The target, a DUF4468 domain-containing protein from a Flavobacteriales bacterium: MRFIALMLIASIPFAVMAQKKKDELSWPAMEVDSKSNLITYSEVPEVANVSAQELYDRAMKWGSGHYKNFAEKLRKQDKENGEMEIFARFPFYAYDKKGNKTTSQQGLAQYTMTIKFRDGRYKYTVTDLNFKASSYQPLEAWLDREDPNAENHSYYLTDIDAEIRNTINSMKEAISKADEKSSDDW

The starting design, a 64-residue minibinder: EVKDYSFSFTVPIDQELAERIAREFRARGVVAKLYPARAEGRQYFDYRLKFPDGTYANLTLYVQ

Predicted starting complex, target first:
Amino acid sequence: MRFIALMLIASIPFAVMAQKKKDELSWPAMEVDSKSNLITYSEVPEVANVSAQELYDRAMKWGSGHYKNFAEKLRKQDKENGEMEIFARFPFYAYDKKGNKTTSQQGLAQYTMTIKFRDGRYKYTVTDLNFKASSYQPLEAWLDREDPNAENHSYYLTDIDAEIRNTINSMKEAISKADEKSSDDW
Amino acid sequence: EVKDYSFSFTVPIDQELAERIAREFRARGVVAKLYPARAEGRQYFDYRLKFPDGTYANLTLYVQ
Repeated sequence: MRFIALMLIASIPFAVMAQKKKDELSWPAMEVDSKSNLITYSEVPEVANVSAQELYDRAMKWGSGHYKNFAEKLRKQDKENGEMEIFARFPFYAYDKKGNKTTSQQGLAQYTMTIKFRDGRYKYTVTDLNFKASSYQPLEAWLDREDPNAENHSYYLTDIDAEIRNTINSMKEAISKADEKSSDDW
Repeated sequence: EVKDYSFSFTVPIDQELAERIAREFRARGVVAKLYPARAEGRQYFDYRLKFPDGTYANLTLYVQ
């Protein structure tokens, strides 16, 4: 009786600490599209007085500098209709028991970016987030906070979100600023 | 990723049938979570399954 009660009482701090750690896990603020139910990054940035064709050319130049072997990433390049589609991947890494990122590659995150150009604006959409093991694994499954591996999923999604946002911001900066190169010529 | 088995098939499936399959799993006591998704231009349905004996499985159904 007393040993069983002591074991039950002694386990309370571990259960509270485990629940507190789980409650302190944070997922990045990834938006889920209500129609597709897929993680989606999308925006319609404006670039005043720039034609759709010039916006397309700026995006092509950005991609050539951002991606290795950009031609291999381009699944659609339709300048006449102002459309391109990029399929790309980048590594994500394992975390140790202390929550520190390691150098051990856990996998390759994959995404599709579609960009549509109009005079004075463009629409980008990054979605279809996955990694491929024996089959494609949807990153939406990693949003489940009740998953037994939720801690690792939260780390992976945090790093993946940061990389995708960095990619988007790099693109937006390049598309908005093509004239800076002319002013730097001396 | 915690799973004991992984299966994949390419089948003529849509959202309605995919949801029906999930309900059939649940009717048999399987905890089933369904993730309709896309990858590399392909539509697929990913099932995360936990059987009553504690076994985990991943089932992937690619749209034919």

The site centered on the target's strand residues Y136, Q137 and P138, with helical E140 and A141 alongside. Around them lay L38, R75, F87, N130 and the acidic loop residues D128, D144 and D147. All structures and outcomes here were computed, and none was measured in the lab. Each candidate was compared with the baseline, the best design up to that point.

The first candidate, R38Y, replaced a binder loop arginine that lay against the target's L38 and formed a salt bridge with D128. Under R38Y, predicted binding was far worse. The variant could not be placed reliably on the target, perhaps because a rigid ring fitted poorly where a flexible chain had been.

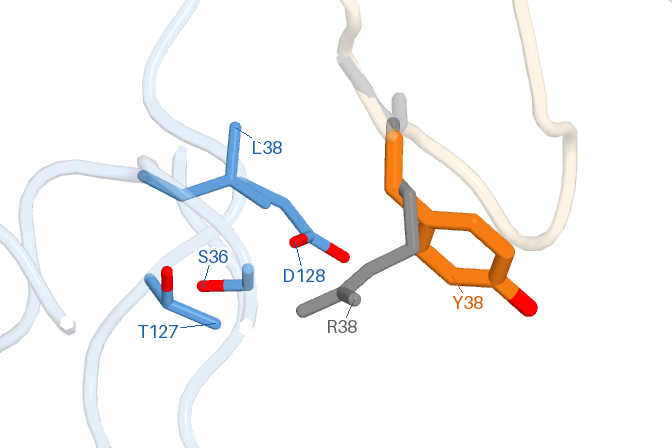
R38Y overlaid on the earlier pose near target L38 and D128, with the old side chain gray, the new one orange and target residues blue. Only one of the repeated predictions is pictured each time, with dashes for its possible hydrogen bonds; a bond that most other predictions lack is treated as absent in the text.

E40N changed a glutamate in the same loop that paired with the target's R75, touched F87 and Y136, and hydrogen-bonded to Y136. The variant showed greatly reduced binding in the prediction. Its position was uncertain, but a shorter, neutral amide presumably could not replace the pairing with R75.

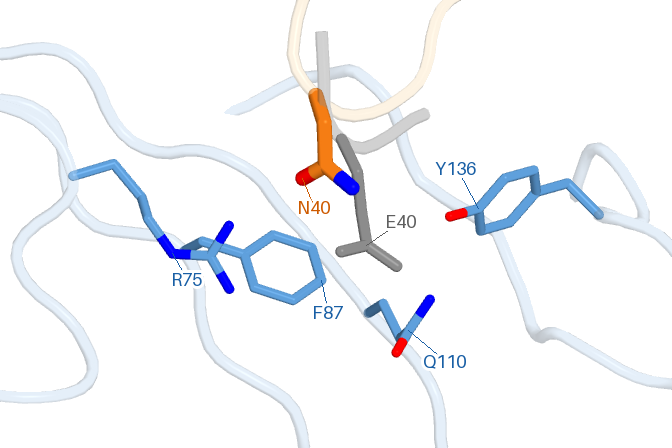
E40N overlaid on the earlier pose, with target R75, F87 and Y136.

E40F put an aromatic ring in place of that same glutamate, beside the target's R75, F87 and Y136. Once it was made, the modelled interaction was severely undermined. Again no dependable arrangement emerged. Since neither amide nor ring served, the position probably needed its negative charge.

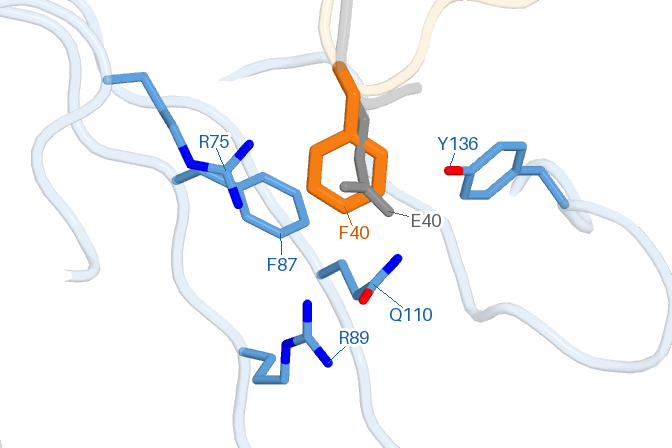
E40F overlaid on the earlier pose, with target R75, F87, R89 and Y136.

K3W replaced a lysine near the binder's N-terminus that hydrogen-bonded to the target's Q137. Versus the baseline, this variant was predicted to be the stronger binder, and it was carried forward. W3 only grazed Q137, while binder R48 gained contact with target A141 and binder E1 came near the like-charged D147. These contacts did not clearly explain the gain, which may have been indirect.

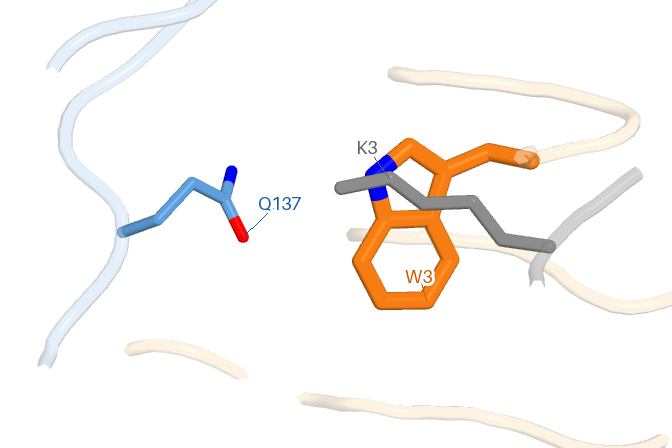
K3W beside target Q137.

W3E exchanged the new tryptophan, with its light touch on the target's Q137, for an acid. Under W3E, computed binding was far worse. The complex was too uncertain to read. Lysine and tryptophan had both been accepted, so added negative charge may have been unwelcome against a site bearing several acids.

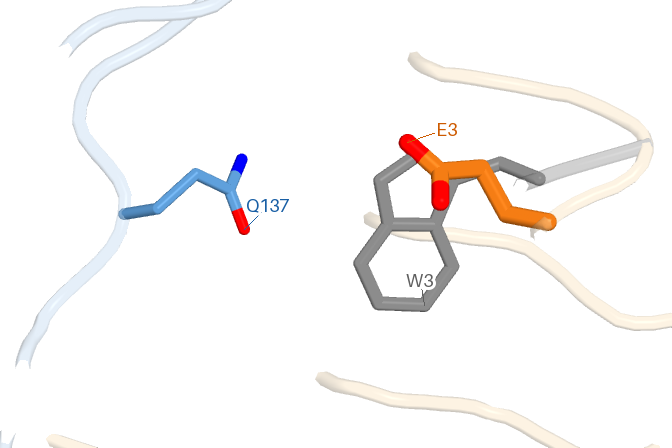
W3E overlaid on the earlier pose, with target Q137.

R38A and A39G were made together in the binder's loop, where R38 met the target's L38 and D128, and A39 rested on N130 and Y136. The double variant showed sharply reduced predicted binding. It had no trustworthy placement. Glycine removes a methyl group and loosens the backbone, but this candidate alone could not separate the two changes.

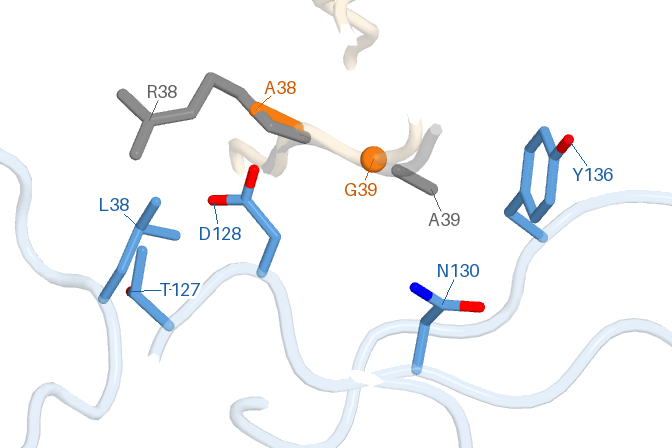
R38A and A39G overlaid on the earlier pose, with target L38, D128, N130 and Y136.

D46F replaced an aspartate on the binder's third strand that sat against the target's P138. Once it was made, the predicted interaction was strengthened, and the baseline now carried K3W and D46F. The ring spanned target Q137, P138 and A141, a largely nonpolar patch that likely suited it better than a carboxylate. The binder also shifted: its R48 formed a salt bridge with D147 and its Y56 settled on P148. Its E1 moved away from D147 and lost a hydrogen bond to H153, and its R38 left L38.

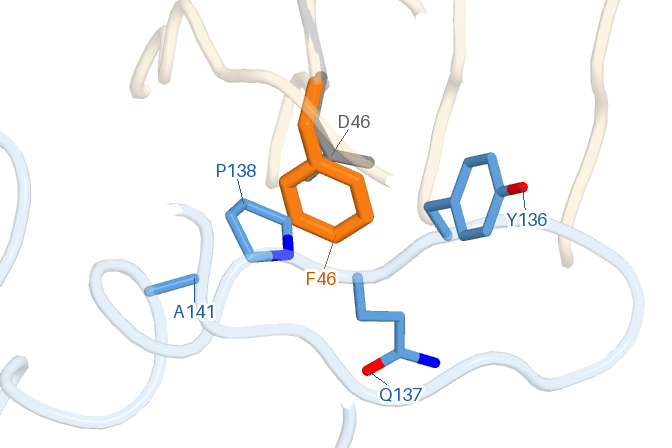
D46F with target Y136, Q137, P138 and A141.

R38L substituted a branched hydrocarbon for the binder arginine, which still touched and paired with the target's D128. Versus the baseline, the variant was expected to be a much weaker binder. The pose moved, and the leucine lay against D128 without a salt bridge. Like tyrosine, it may have crowded the acid with bulk that offered no compensating charge.

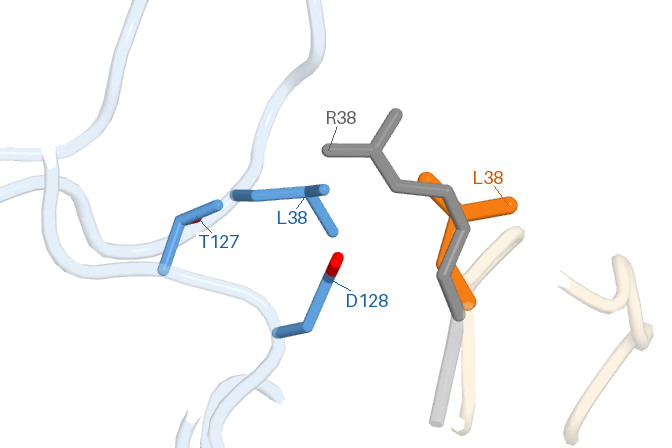
R38L with target L38, T127 and D128.

Y35L changed a tyrosine on the binder's second strand that covered the target's P138, E140 and A141. Under Y35L, modelled binding was worse. Leucine kept P138 and A141 but lost E140, and the binder shifted so that its P36 met target N37 and L38. Those additions apparently did not make up for the ring's longer reach.

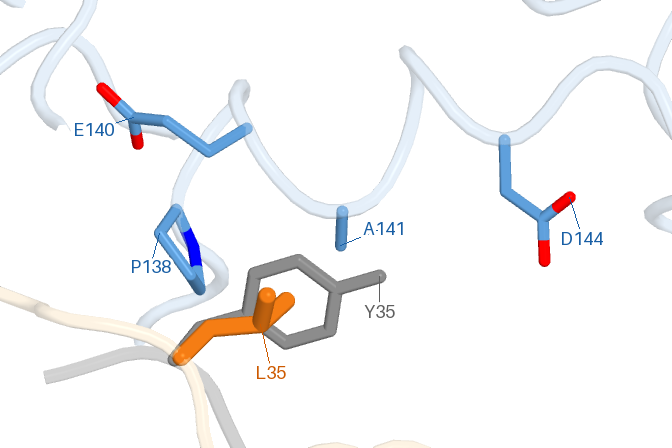
Y35L with target P138, E140, A141 and D144.

Y44M replaced a binder loop tyrosine lying across the target's Y136 and P138. The variant showed reduced binding in the prediction. Methionine held only Y136, the pose changed, and binder R38 lost its salt bridge to D128. A flexible chain probably braced this surface less well than a flat ring.

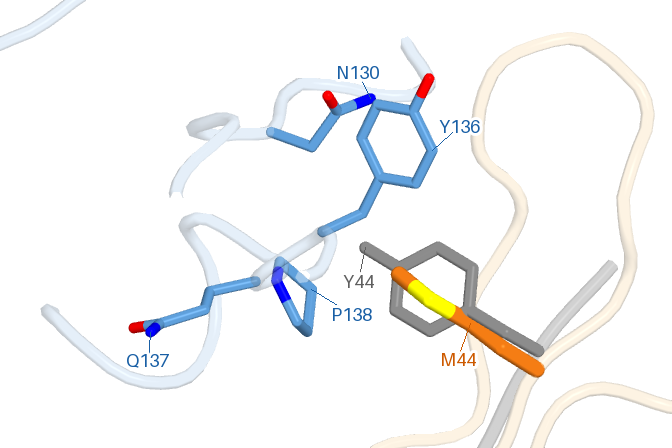
Y44M with target N130, Y136, Q137 and P138.

E1D shortened the binder's first residue, which only brushed the target's Q106 and N152. Once it was made, the computed interaction was preserved at about the baseline's level, and the change was not kept. In a shifted pose, D1 made faint contact with target N149. This terminal side chain seemed to contribute little with either acid.

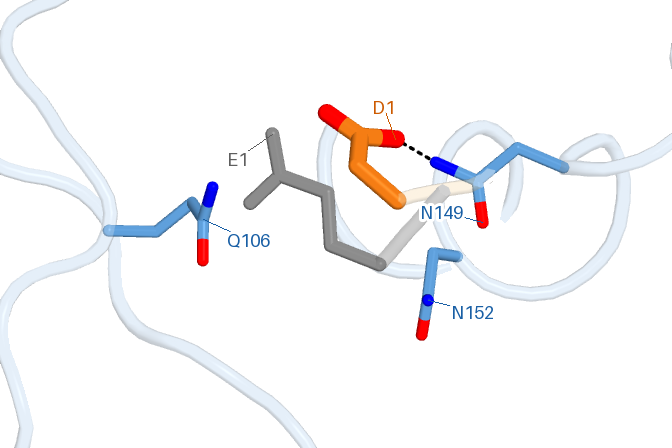
E1D with target Q106, N149 and N152.

Y44T put a small, branched residue in place of the binder tyrosine over target Y136 and P138. Versus the baseline, it was predicted to be a far weaker binder. The pose shifted and threonine kept no consistent contact with the target. Tyrosine, methionine and threonine thus fell in order of how much of this surface they covered, suggesting that coverage mattered.

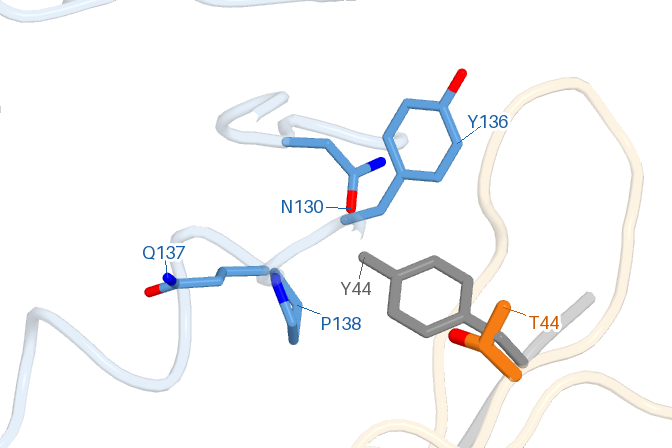
Y44T with target N130, Y136, Q137 and P138.

R38A, on its own, trimmed away the binder arginine paired with the target's D128. Under R38A, predicted binding was essentially unaffected, and the baseline kept its arginine. The binder repositioned, leaving alanine just within reach of target D128 and N130. The salt bridge therefore looked dispensable, and the losses with tyrosine and leucine more likely reflected unsuitable bulk. The result also cast suspicion on A39G in the earlier pair, although that pair was made before D46F.

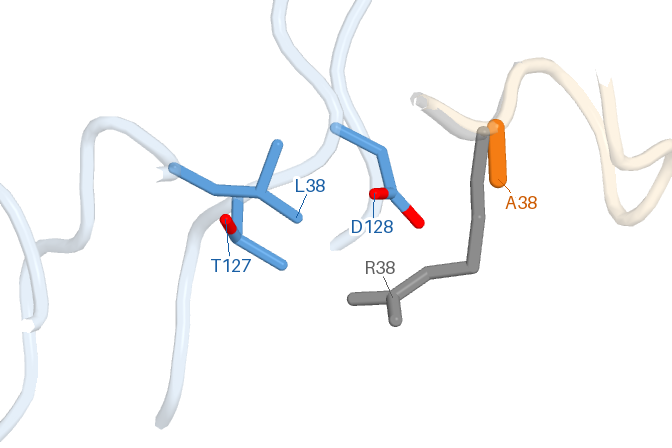
R38A with target L38, T127 and D128.

A37W enlarged a binder loop alanine that rested on the target's P138. The variant showed greatly reduced modelled binding. Tryptophan reached target N130 and Y136 as well as P138, but binder R38 lost all contact with D128 and binder E40 lost F87. The large ring probably gained its own contacts by disturbing the rest of the loop.

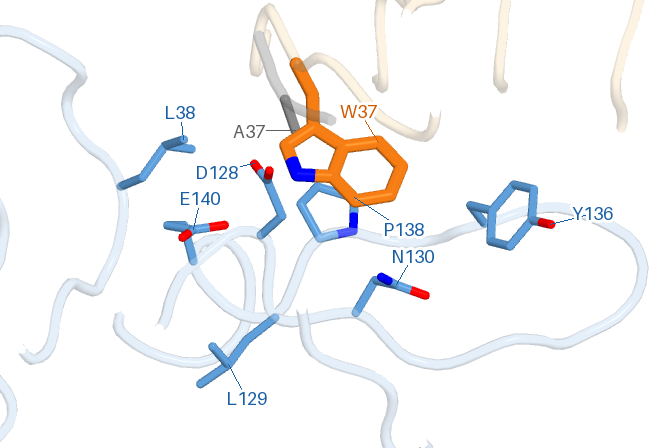
A37W with target D128, N130, Y136 and P138.

F46I replaced the binder phenylalanine spanning target Q137, P138 and A141. Once it was made, the predicted interaction was badly undermined. No reliable complex was obtained. Hydrophobicity alone was apparently insufficient, and the patch may have favored a flat ring over a side chain branched close to the backbone.

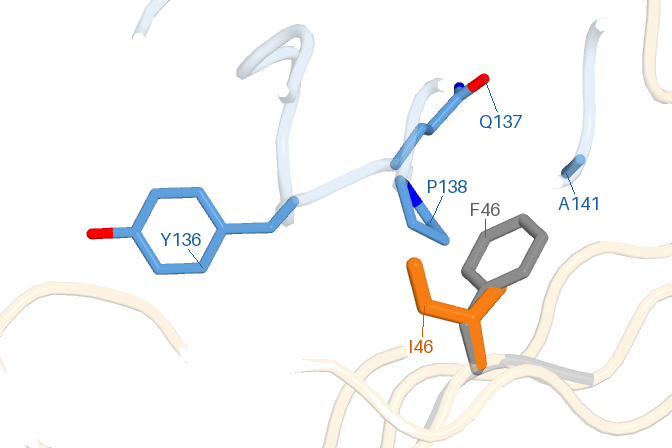
F46I overlaid on the earlier pose, with target Q137, P138 and A141.

S8G and R42Q were made together. S8, on the binder's first strand, skimmed the target's S135, and R42, in a loop, had no lasting target contact. Versus the baseline, the double variant was predicted to be the stronger binder, and both changes were kept. G8 still only skimmed S135, and Q42 stayed clear of the target. As the pose shifted, binder P36 gained target N37 and L38, binder R38 regained L38, and binder E40 lost its hydrogen bond and contact with Y136. The benefit may have come from reseating the loop, but neither change could be credited alone.

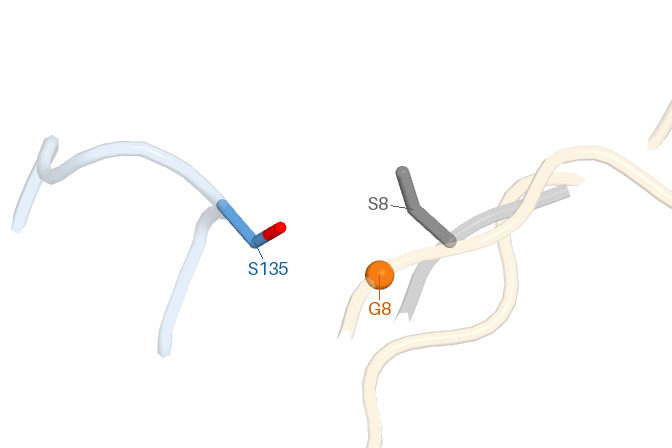
S8G beside target S135.

The best design overall carried K3W, S8G, R42Q and D46F. Its interface was modelled with confidence, and its predicted binding was far better than that of the starting design.

Its sequence: EVWDYSFGFTVPIDQELAERIAREFRARGVVAKLYPARAEGQQYFFYRLKFPDGTYANLTLYVQ

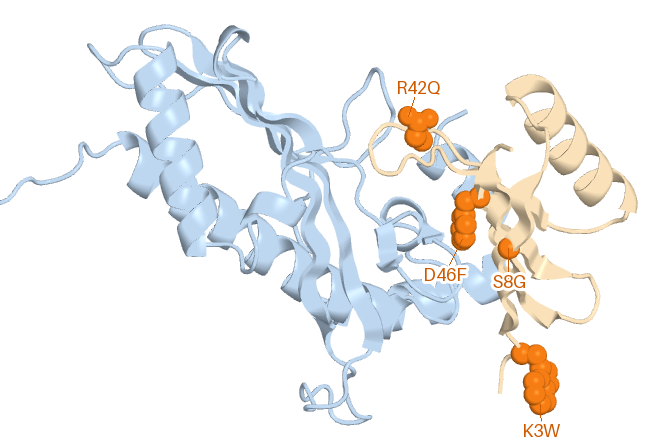
The final complex, with the target pale blue, the binder pale orange and side chains that differ from the start as orange spheres.

The predictions favored aromatic rings around the target's P138: binder Y35 reaching E140 and A141, Y44 across Y136 and P138, and F46 over Q137, P138 and A141. Every nonaromatic replacement tried for these rings lowered predicted binding. They also favored glutamate at binder position 40, facing target R75 and F87. In the surrounding loop, alanine suited position 37 and probably 39, while 38 accepted arginine or alanine.

Away from that core, tryptophan was preferred at binder position 3, and G8 with Q42 was favored as a pair, for reasons the contacts left unclear. The final model also paired binder K33 and R48 with target D144 and D147, and had binder T60 and Y62 hydrogen-bonded to the backbone of target Y136, though none of these was varied. The predictions argued against a large ring at 37, leucine or tyrosine at 38, an acid at 3, and giving up the charge at 40.